The target is ribosomal RNA small subunit methyltransferase G (RsmG) from Rhodobacterales.

Target sequence: MDPQAELREADVDVSRETVETLEQYVRLLRTWNTKINIVAPGTVRDAWSRHIVDSAQLFPMMREGQHWLDVGSGGGLPGLVVAILAKEDARDLEVTCVESDARKCAFMRTVARELKLPVQILRARVEELEPQRADVISARALTQLPGLLDIASRHLSDGGVALFPKGEKYALEVEKARERWTFRCEQVQSKTHPDAVVLKIGDLRRA

Starting antibody, heavy-chain then light-chain variable domain, each numbered sequentially from its own first residue: VH: QVQLVQSGAEVKKPGESVKVSCKASGYTFTNKRIHWVRQAPGQGLEWMGWISPLTGYTQYNEKFKGRVTITADKSTSTAYMELSSLRSEDTAVYYCARRDFAFKYWGQGTTVTVSS VL: DIQMTQSPSSLSASVGDRVTITCKASQNIRDRLAWYQQKPGKAPKLLISSASSLQSGVPSRFSGSGSGTDFTLTISSLQPEDFATYFCQQLRKKRLTFGQGTKVEIK

Folding the sequences together gives this model.
């Protein structure tokens, strides 16, 4: 399938120039993944679908906000993908990627430099950061939902929204999280994983 | 409260430079870009560029190529726009502005007059 | 660059009139268009974002419509405080551009 058409099926309409920038990111990811395991080796062959489109689908889910915090960013998924998409769109969006692993941060800084991305990359454990007051928080495969809501409660601004990709057992995680939290939750079906969702969470408060 | 408060009016001669300040309050300064827009007397609005206080990245309208410099000071929550090699056609009101989707928040404007 | 062309450049109208201002983009900008009102000596005031979304505190007599390249600002019943200059702006491409303005004057 045409890469641009695949993004369009995930509601991401971008120029061919942006597709080429994303392809450059994939090439950097593949090169570095041979030296450090940024992503699971079994996902590298299908990196466009498994990482790029999977990350990109989050971008249209947030129409407002000007600060996007990506927690446990790893190789910048979804954070650097969001930054690339925001570069083409005339949307004022500041992206911060948080990662504790020095080598993954070095990778992300290399990508940001080579692709001229206006991103902040913080080498830190998210628990040790001062509140970031982000309008959007994302995390891909970092921890279970109750732990993610602990992070969101510290770093979300008022009215901010969390976007958490989750597997088919997301309903159990939501039930467990509601023991400690009240929140508005919308499940958006994943465009890349038929049994997965993206949880769109707002109005987070302790129960 | 979101407020953008600009420095006062300036009178300059051709060939000089002007630096206009924009102090922001009521929000987290580093989370939002600051844009600069100018308006010559009786004319429309002209976008000049933006700065990200978070990253230091800027984008400029190429019309002003090499003459405009936008900076930000995180410690004072203040953005600056400097326009060099002034000409009489640079006489205008200069605004700083912040957008969500569109420019909802504007400074009060700074009149810069360039005359010989 | 995307050129934004407003029509008319100026108009004269009476209190109570229905006023229509158009804005045409040189390229498809989807709904990424804003309308501003500006009175002499004041900063522009945002009226409408996303082509049709009325800003909080803006009177309901203002409405916006259109998508793609053709957009309209309508004032259903002109009031004395509505005599001003109106600008459209595209927010689709990174070099932001404004229309040249439409001055609404009392007849």
């Amino acid at each position: 399938m045409d890469p641009q058409a695949e993004l369009r099926e995930a509601d991401v309409d971008v120029s061919r120039e942006t597709v080429e920038t994303l392809e450059q990111y994939v090439r950097l990811l593949r090169t570095w993944n041979t030296k450090i395991n940024i992503v699971a080796p079994g996902t590298v062959r299908d990196a466009w679908s498994r990482h790029i489109v999977d990350s990109a689908q989050l971008f249209p889910m947030m129409r407002e906000g000007q600060h996007w915090l990506d927690v446990g960013s790893g190789g910048g998924l979804p954070g650097l993908v969001v930054a690339i998409l925001a570069k083409e769109d005339a949307r004022d969006l500041e992206v911060t990627c948080v990662e504790s692993d020095a080598r993954k941060c070095a990778f992300m800084r290399t990508v940001a430099r080579e692709l001229k991305l206006p991103v902040q990359i913080l080498r830190a454990r998210v628990e040790e950061l001062e509140p970031q007051r982000a309008d959007v928080i994302s995390a891909r495969a970092l921890t279970q939902l109750p732990g993610l809501l602990d992070i969101a409660s510290r770093h979300l601004s008022d009215g901010g929204v969390a976007l958490f990709p989750k597997g088919e057992k997301y309903a159990l995680e939501v039930e467990k999280a509601r023991e400690r939290w009240t929140f508005r939750c919308e499940q958006v079906q994943s465009k890349t994983h038929p049994d997965a969702v993206v949880l769109k969470i707002g109005d987070l408060r302790r129960a | 409260q979101v407020q953008l408060v600009q420095s006062g009016a300036e009178v300059k001669k051709p060939g000089e430079s002007v630096k206009v300040s924009c102090k922001a309050s009521g929000y987290t300064f580093t989370n939002k870009r600051i844009h600069w827009v100018r308006q010559a007397p009786g004319q429309g609005l002209e976008w000049m560029g933006w700065i990200s206080p978070l990253t230091g990245y800027t984008q400029y309208n190429e019309k002003f190529k090499g003459r405009v410099t936008i900076t930000a000071d995180k410690s004072t929550s203040t953005a600056y726009m400097e326009l060099s090699s002034l000409r009489s056609e640079d006489t205008a009101v200069y605004y700083c502005a912040r957008r969500d989707f569109a420019f909802k928040y504007w400074g009060q404007g700074t009149t810069v007059t360039v005359s010989s | 660059d995307i050129q934004m062309t407003q029509s008319p450049s100026s108009l004269s109208a009476s209190v109570g009139d229905r006023v229509t201002i158009t804005c045409k983009a040189s390229q498809n900008i989807r709904d990424r268009l804003a309308w501003y009102q500006q009175k002499p000596g004041k900063a522009p005031k945002l009226l409408i974002s996303s082509a049709s979304s009325l800003q909080s505190g803006v009177p309901s007599r203002f409405s916006g419509s259109g998508s793609g390249t053709d957009f309209t600002l309508t004032i259903s019943s002109l009031q004395p405080e509505d005599f001003a200059t109106y600008f459209c702006q595209q927010l689709r491409k990174k070099r932001l551009t404004f229309g040249q303005g439409t001055k609404v004057e009392i007849k």

All structures here are computed models, and whether each change strengthened or weakened binding was likewise predicted by computer, not measured.

## Candidate 1: heavy-chain positions 57 and 101

The mutations were heavy-chain Tyr57→Val, in CDR-H2, and heavy-chain Phe101→Tyr, in CDR-H3. The candidate ranked far worse than the starting antibody, which stayed the parent. Tyr57 had lain against target Pro118, while Phe101 had made only slight contact with target Arg63. The model of the double mutant could not be placed reliably on the target, so its new contacts are unknown. One plausible reason is that valine, smaller and not aromatic, covered Pro118 less well, but the two changes were not separated.

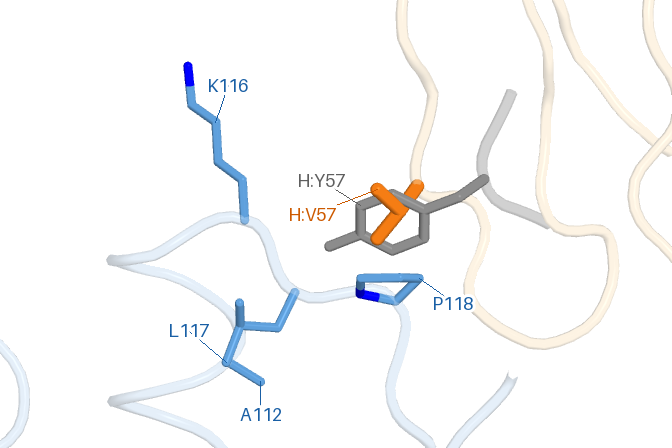
Heavy-chain Tyr57→Val near target Ala112, Lys116, Leu117 and Pro118, with the old side chain in gray, the new one in orange and the target's residues in blue. These views use one predicted model apiece and draw its polar contacts as dashes; the discussion ignores those that don't recur across predictions.

## Candidate 2: heavy-chain position 32 and light-chain position 94

Here heavy-chain Lys32→Tyr, in CDR-H1, was combined with light-chain Lys94→Phe, in CDR-L3. The pair was predicted to bind far better and became the new parent. Lys32 had rested on target Gln66 and formed a salt bridge with target Asp135; Tyr32 kept the first contact and gave up the second. Position 94 touched target Ala90 only lightly before and after.

Other light-chain residues shifted too. Arg30 now paired with target Asp89, while the side chains of Arg32 and Arg92 hydrogen-bonded to the backbones of Asp89 and Glu88. The heavy-chain Arg99 backbone lost its hydrogen bond to Gln66. Removing two lysines may have let the remaining arginines settle against this acidic patch, though which mutation mattered more is unknown.

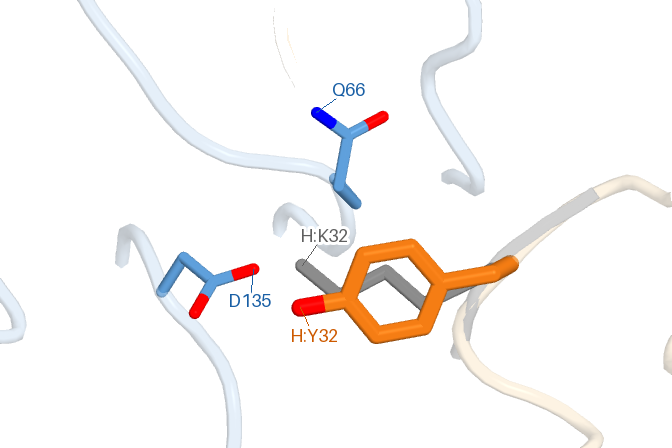
Heavy-chain Lys32→Tyr near target Gln66 and Asp135.

## Candidate 3: heavy-chain positions 52 and 57

Two CDR-H2 mutations came next: heavy-chain Ser52→Asn and heavy-chain Tyr57→Arg. Together they were predicted to be strongly deleterious, and the parent was retained. In the parent, Ser52 hydrogen-bonded to target Glu94 and Tyr57 lay against Pro118. Neither replacement could be assigned dependable contacts. Arg57 would have brought positive charge toward a surface that includes target Lys116, which may have counted against it, but Asn52 could equally have contributed.

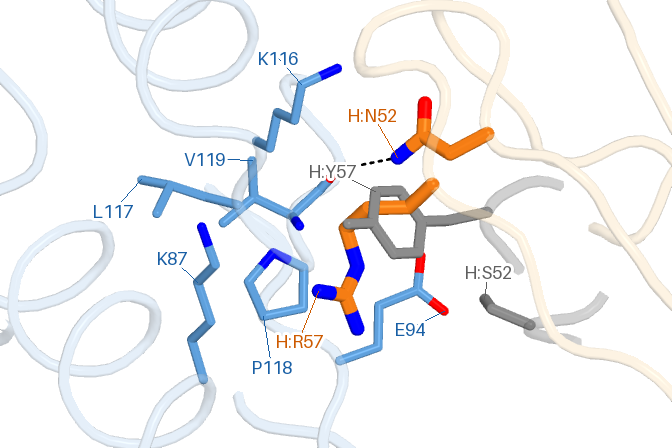
Heavy-chain Tyr57→Arg and Ser52→Asn near target Lys87, Glu94, Lys116, Leu117, Pro118 and Val119.

## Candidate 4: heavy-chain positions 31 and 55

This candidate carried heavy-chain Asn31→Trp, in CDR-H1, and heavy-chain Thr55→Glu, in CDR-H2. It was far inferior by the score, so the parent did not change. Asn31 had touched and hydrogen-bonded to target His67, and had also reached the backbone of target Arg133. Trp31 kept only a packing contact with Arg133.

Thr55 had sat against target Val119, whereas Glu55 merely grazed Val119 and Gln120. Heavy-chain Tyr57 gained contacts with Leu117, yet light-chain Arg92 lost its hydrogen bond and salt bridge to Glu88. The lost polar contacts at position 31 probably mattered, but the share due to Glu55 cannot be told.

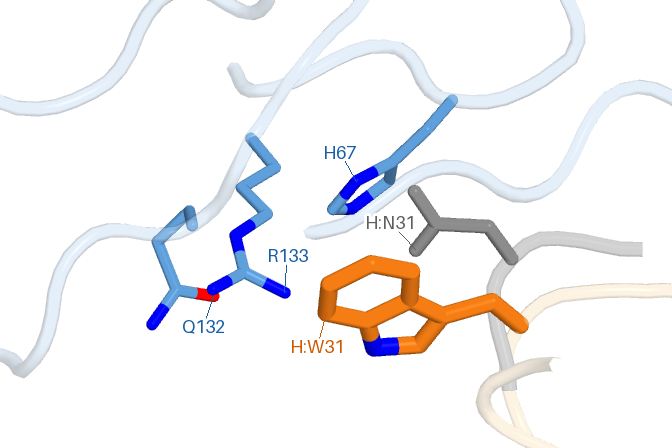
Heavy-chain Asn31→Trp near target His67, Gln132 and Arg133.

## Candidate 5: heavy-chain position 28 and light-chain position 30

The mutations were heavy-chain Thr28→Gln, in CDR-H1, and light-chain Arg30→Lys, in CDR-L1. Their combined effect was predicted to be neutral, and the parent was kept. Thr28 had only brushed target Arg133, and Gln28 made no lasting contact. Arg30 had formed a salt bridge with Asp89; Lys30 lost it and lightly touched target Asp13 instead. Both residues are positively charged, which may explain why the swap near these acidic residues was tolerated.

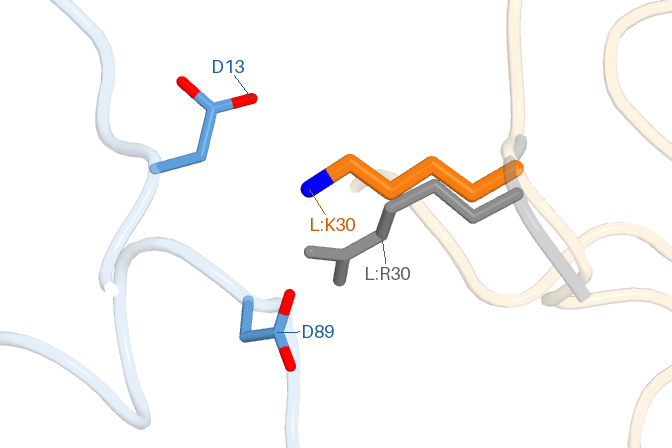
Light-chain Arg30→Lys near target Asp13 and Asp89.

## Candidate 6: heavy-chain position 33 and light-chain position 32

Heavy-chain Arg33→Lys, in CDR-H1, was tested with light-chain Arg32→Tyr, in CDR-L1. The pair ranked far lower than the parent, which stayed in place. Heavy-chain Arg33 had bridged target Asp92 and Glu94 and hydrogen-bonded to the backbones of Arg91 and Leu93. Light-chain Arg32 had paired with Asp89, despite lying near the like-charged target Arg91.

The mutant had no reliable placement. Lysine keeps the positive charge but has fewer hydrogen-bonding groups than arginine, so it may not have replaced the whole network. Losing light-chain Arg32 may also have hurt.

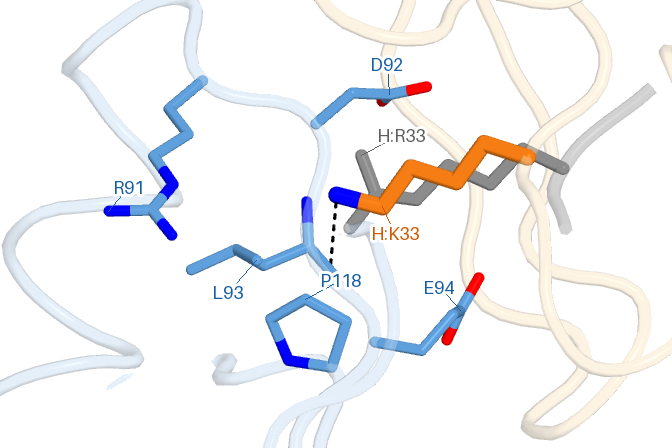
Heavy-chain Arg33→Lys near target Arg91, Asp92, Leu93, Glu94 and Pro118.

## Candidate 7: heavy-chain position 33 and light-chain position 91

The next pair was heavy-chain Arg33→Asn and light-chain Leu91→Val, the latter in CDR-L3. It was predicted to bind far worse, and the parent carried on unchanged. Arg33 again stood to lose its salt bridges to Asp92 and Glu94, since asparagine is neutral and shorter. Leu91 had only light contact with target Asp89 and Ala90. With no dependable model of the mutant bound, the missing charge at position 33 is the likelier explanation, not a proven one.

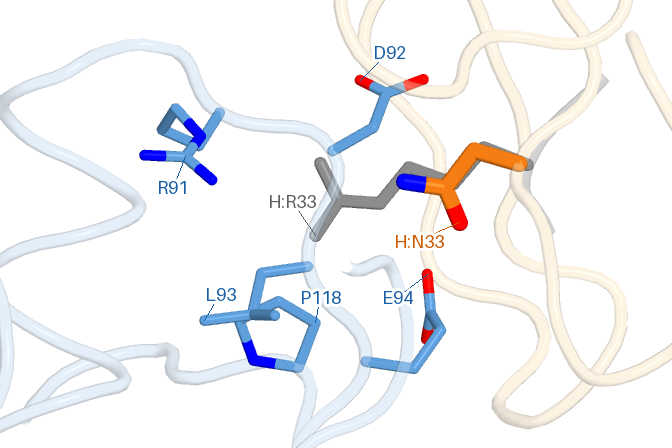
Heavy-chain Arg33→Asn, laid onto the earlier design's pose, near target Arg91, Asp92, Leu93, Glu94 and Pro118.

## Candidate 8: heavy-chain positions 57 and 99, light-chain position 93

Three mutations were combined: heavy-chain Tyr57→Ile, heavy-chain Arg99→Ser in CDR-H3, and light-chain Lys93→Trp in CDR-L3. The result was far inferior by the score, and the parent remained. Ile57 still met Pro118, and Trp93 gained a firmer contact with Glu88.

At position 99, arginine had formed a salt bridge with Asp92 and a hydrogen bond to the backbone of Ala90. Serine kept only a hydrogen bond to Asp92, plus one from its own backbone to Gln66. Heavy-chain Leu54 and Thr55 also lost packing. The missing positive charge opposite Asp92 may account for part of the drop.

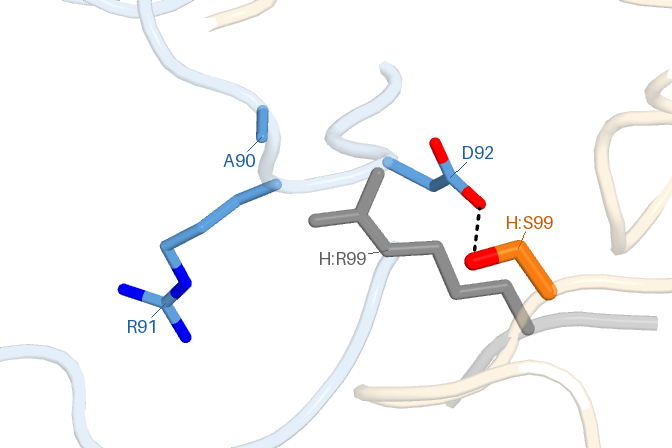
Heavy-chain Arg99→Ser near target Ala90, Arg91 and Asp92.

## Candidate 9: heavy-chain positions 31, 55 and 57

This candidate joined heavy-chain Asn31→Arg, Thr55→Val and Tyr57→Phe. It ranked better than the parent and replaced it. Arg31 kept the contacts with His67 and gained packing on Arg133 and a hydrogen bond to the backbone of Gln132, although it sat close to the like charge of Arg133.

Val55 moved from Val119 to Pro118 and Gln120, and Phe57 extended from Pro118 to Lys116 and Leu117 as well. Leu54 lost its contact with Glu94. More nonpolar surface at positions 55 and 57 may have suited this loop, but the three effects were not isolated.

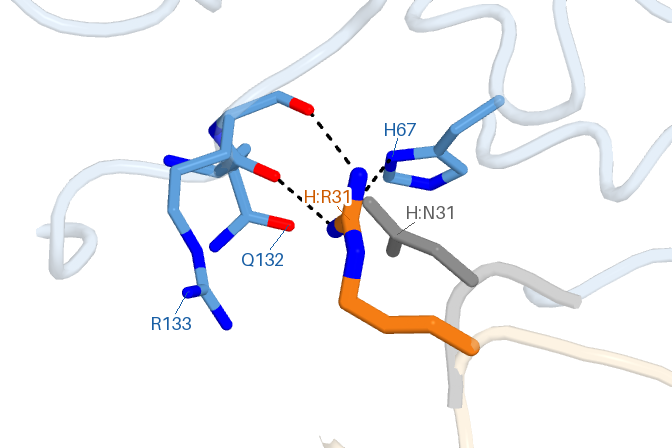
Heavy-chain Asn31→Arg near target His67, Gln132 and Arg133.

## Candidate 10: heavy-chain positions 59 and 99, light-chain position 30

The mutations were heavy-chain Gln59→Trp, in CDR-H2, heavy-chain Arg99→Glu and light-chain Arg30→Ser. The trio was predicted to be strongly deleterious, leaving the parent as it was. Gln59 had made slight contact with target Lys87, Arg99 had paired with Asp92, and Arg30 had paired with Asp89. No trustworthy bound model emerged. Glu99 would have set negative charge against negative Asp92, a likely source of repulsion, though the other two mutations cannot be excluded.

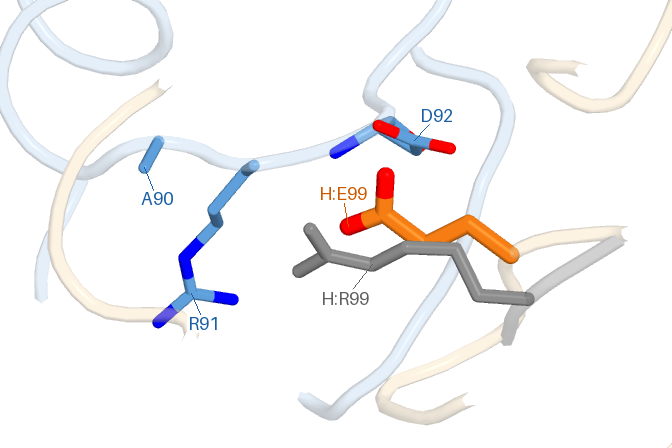
Heavy-chain Arg99→Glu, laid onto the earlier design's pose, near target Ala90, Arg91 and Asp92.

## Candidate 11: heavy-chain positions 32 and 99

Here heavy-chain Tyr32→Leu was paired with heavy-chain Arg99→Leu. The candidate ranked worse than the parent and was not carried forward. Leu32 still lay against Gln66. Leu99 stayed in contact with Asp92 but lost the salt bridge and the hydrogen bond to the Ala90 backbone. Light-chain Arg30 also lost its salt bridge with Asp89. A nonpolar side chain cannot neutralize Asp92, which probably explains some of the loss.

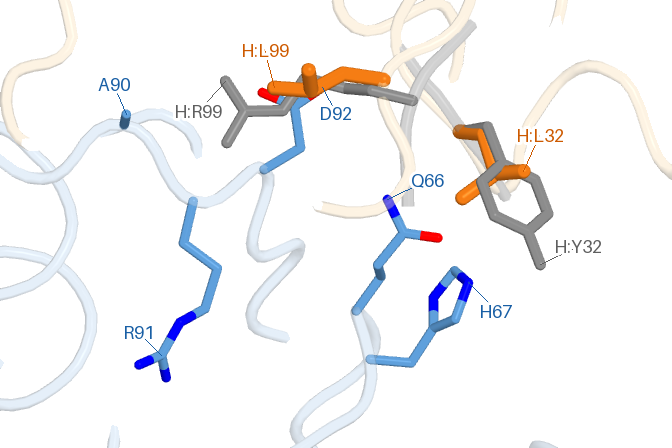
Heavy-chain Arg99→Leu and Tyr32→Leu near target Gln66, His67, Ala90, Arg91 and Asp92.

## Candidate 12: heavy-chain positions 28 and 32

Heavy-chain Thr28→Asp and heavy-chain Tyr32→Ser, both in CDR-H1, were made together. The prediction was neutral, and the parent kept its place. Thr28 had hydrogen-bonded to Arg133; Asp28 formed a salt bridge with it. Ser32 exchanged tyrosine's packing on Gln66 for a hydrogen bond. Each new residue found a chemically reasonable partner, which may be why little changed overall.

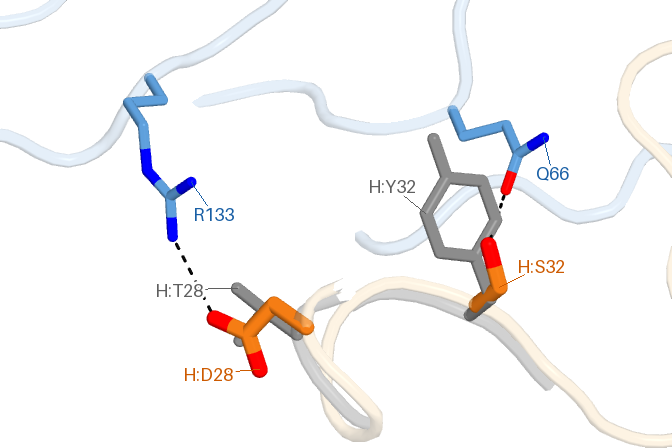
Heavy-chain Tyr32→Ser and Thr28→Asp near target Gln66 and Arg133.

## Candidate 13: light-chain positions 91 and 95

Both mutations fell in CDR-L3: light-chain Leu91→Asn and light-chain Arg95→Pro. The pair was superior by the score and became the new parent. Position 91 touched Asp89 and Ala90 only lightly before and after, and position 95 had no lasting target contact in either form. Nearby, light-chain Phe94 settled against Ala90 and heavy-chain Phe101 against Arg91, while light-chain Lys93 lost a salt bridge with Glu88. The direct contacts of the mutated residues do not explain the gain.

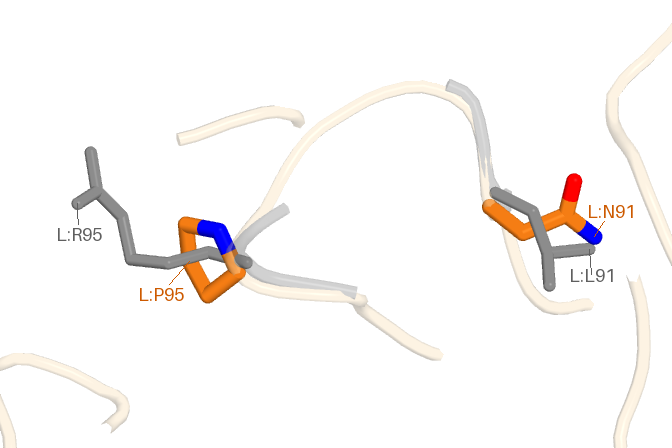
Light-chain Leu91→Asn and Arg95→Pro, with no target residue close enough to be drawn.

## Candidate 14: heavy-chain position 57 and light-chain position 92

Next came heavy-chain Phe57→Trp with light-chain Arg92→Pro, in CDR-L3. The candidate was predicted to bind far worse, and the parent was retained. Trp57 kept the contacts with Lys116, Leu117 and Pro118. Arg92, by contrast, had formed salt bridges with Glu88 and Asp89, and Pro92 left only light contact there. Heavy-chain Arg31 also lost its hydrogen bond to His67. The loss of positive charge at position 92 is the more visible defect, but Trp57 was not cleared.

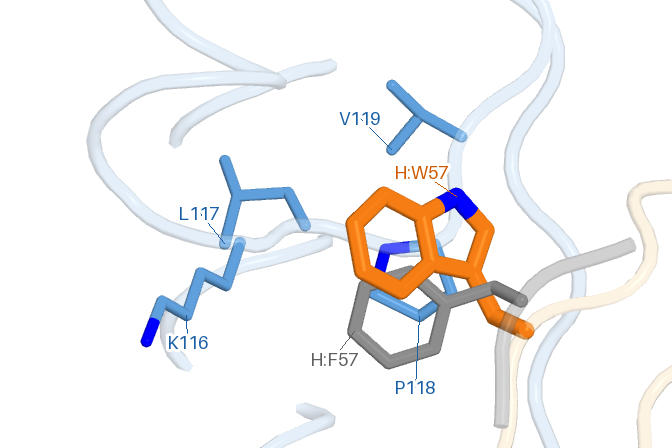
Heavy-chain Phe57→Trp near target Lys116, Leu117, Pro118 and Val119.

## Candidate 15: heavy-chain position 52 and light-chain position 92

Heavy-chain Ser52→Gly was combined with light-chain Arg92→Leu. This candidate ranked lower, and the parent stood. Gly52 lost the hydrogen bond to Glu94. Leu92 lost both salt bridges, keeping a backbone-to-backbone hydrogen bond with Ala90. Light-chain Lys93 regained its pairing with Glu88, which evidently did not make up the difference. Both mutations removed polar contacts with acidic residues, so either or both may have been responsible.

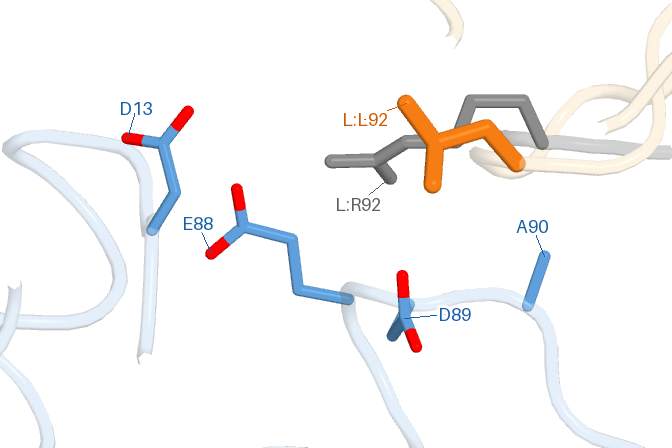
Light-chain Arg92→Leu near target Asp13, Glu88, Asp89 and Ala90.

## Candidate 16: heavy-chain positions 32 and 100

The mutations were heavy-chain Tyr32→Asn and heavy-chain Asp100→Tyr, in CDR-H3. The candidate ranked about level with the parent, which was kept. Asn32 hydrogen-bonded to Gln66 where tyrosine had packed. Tyr100 kept contact with Gln66 and added packing and a backbone-directed hydrogen bond at target Gly65. Even so, the extra contacts brought no predicted gain, and the model does not show why.

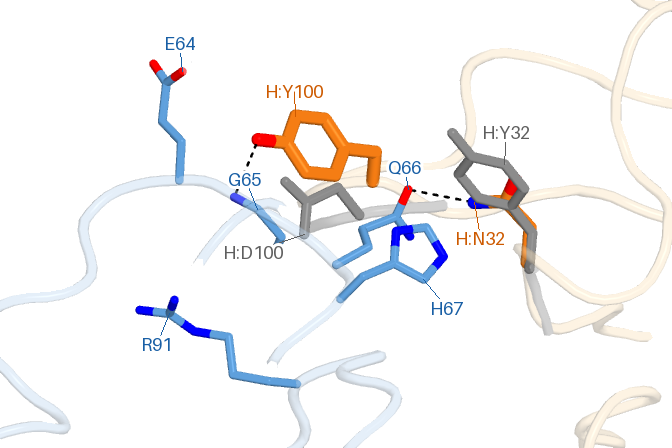
Heavy-chain Asp100→Tyr and Tyr32→Asn near target Glu64, Gly65, Gln66, His67 and Arg91.

## Candidate 17: heavy-chain positions 33 and 57, light-chain position 94

This candidate combined heavy-chain Arg33→Gln, heavy-chain Phe57→His and light-chain Phe94→Ile. It was predicted to be strongly deleterious, and the parent was not replaced. Gln33 touched only Asp92, without the salt bridges or backbone hydrogen bonds of arginine. His57 kept Pro118 but lost Lys116 and Leu117, while Ile94 still met Ala90. Neutral glutamine could not balance the acidic pair Asp92 and Glu94, a probable but unisolated cause.

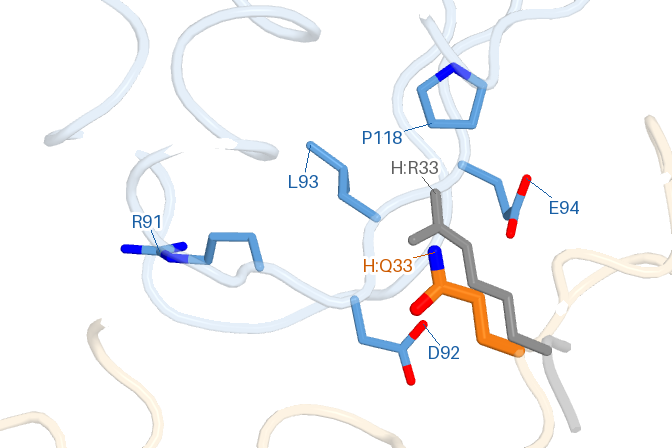
Heavy-chain Arg33→Gln near target Arg91, Asp92, Leu93, Glu94 and Pro118.

## The best design

The overall best was candidate 13, which also carried the mutations from candidates 2 and 9. It was predicted to bind far better than the starting antibody.

Final sequence, heavy-chain then light-chain: VH: QVQLVQSGAEVKKPGESVKVSCKASGYTFTRYRIHWVRQAPGQGLEWMGWISPLVGFTQYNEKFKGRVTITADKSTSTAYMELSSLRSEDTAVYYCARRDFAFKYWGQGTTVTVSS VL: DIQMTQSPSSLSASVGDRVTITCKASQNIRDRLAWYQQKPGKAPKLLISSASSLQSGVPSRFSGSGSGTDFTLTISSLQPEDFATYFCQQNRKFPLTFGQGTKVEIK

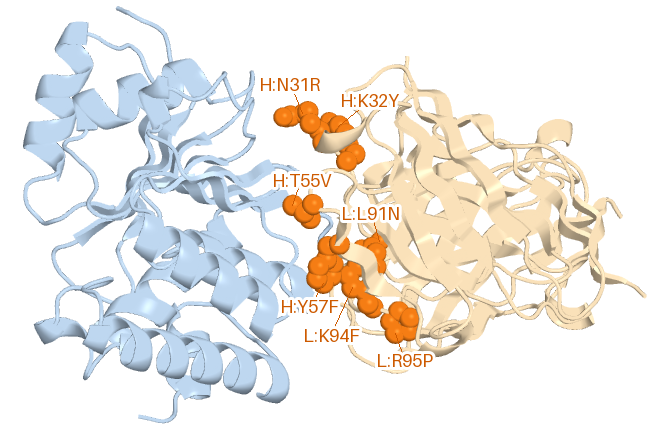
The whole final complex, with the target in pale blue, the binder in pale orange and the side chains that differ from the start shown as orange spheres.

## What this target wants from a binder

The predictions favored arginines facing the acidic stretch from Glu88 to Glu94. Heavy-chain Arg33 was the clearest case: lysine, asparagine and glutamine all appeared in candidates that ranked far worse. Heavy-chain Arg99 looked similar, since serine, glutamate and leucine all came with losses. Light-chain Arg92 also seemed worth keeping, as proline and leucine both accompanied lower ranks. Every one of these tests included another mutation, so the pattern is stronger than any single comparison.

Around Lys116 to Gln120, the predictions favored nonpolar contact: phenylalanine at heavy-chain position 57 and valine at 55. Valine, isoleucine, arginine, histidine and tryptophan at 57 all appeared in poorly ranked combinations, though tryptophan kept its contacts and may not have been at fault. Glutamate at 55 is best avoided, with the same caution. At heavy-chain position 31, arginine fared better than tryptophan, and serine at 52 was worth preserving for its hydrogen bond to Glu94.

Other positions were more forgiving. Heavy-chain position 32 accepted tyrosine, serine or asparagine beside Gln66, and position 28 tolerated several polar residues. Light-chain position 30 accepted lysine for arginine, while serine there appeared only in a failed trio. Asparagine at light-chain 91 and proline at 95 helped as a pair, for reasons the contacts leave open. Above all, the predictions advised against removing positive charge opposite Asp92 and its acidic neighbors, or placing negative charge there.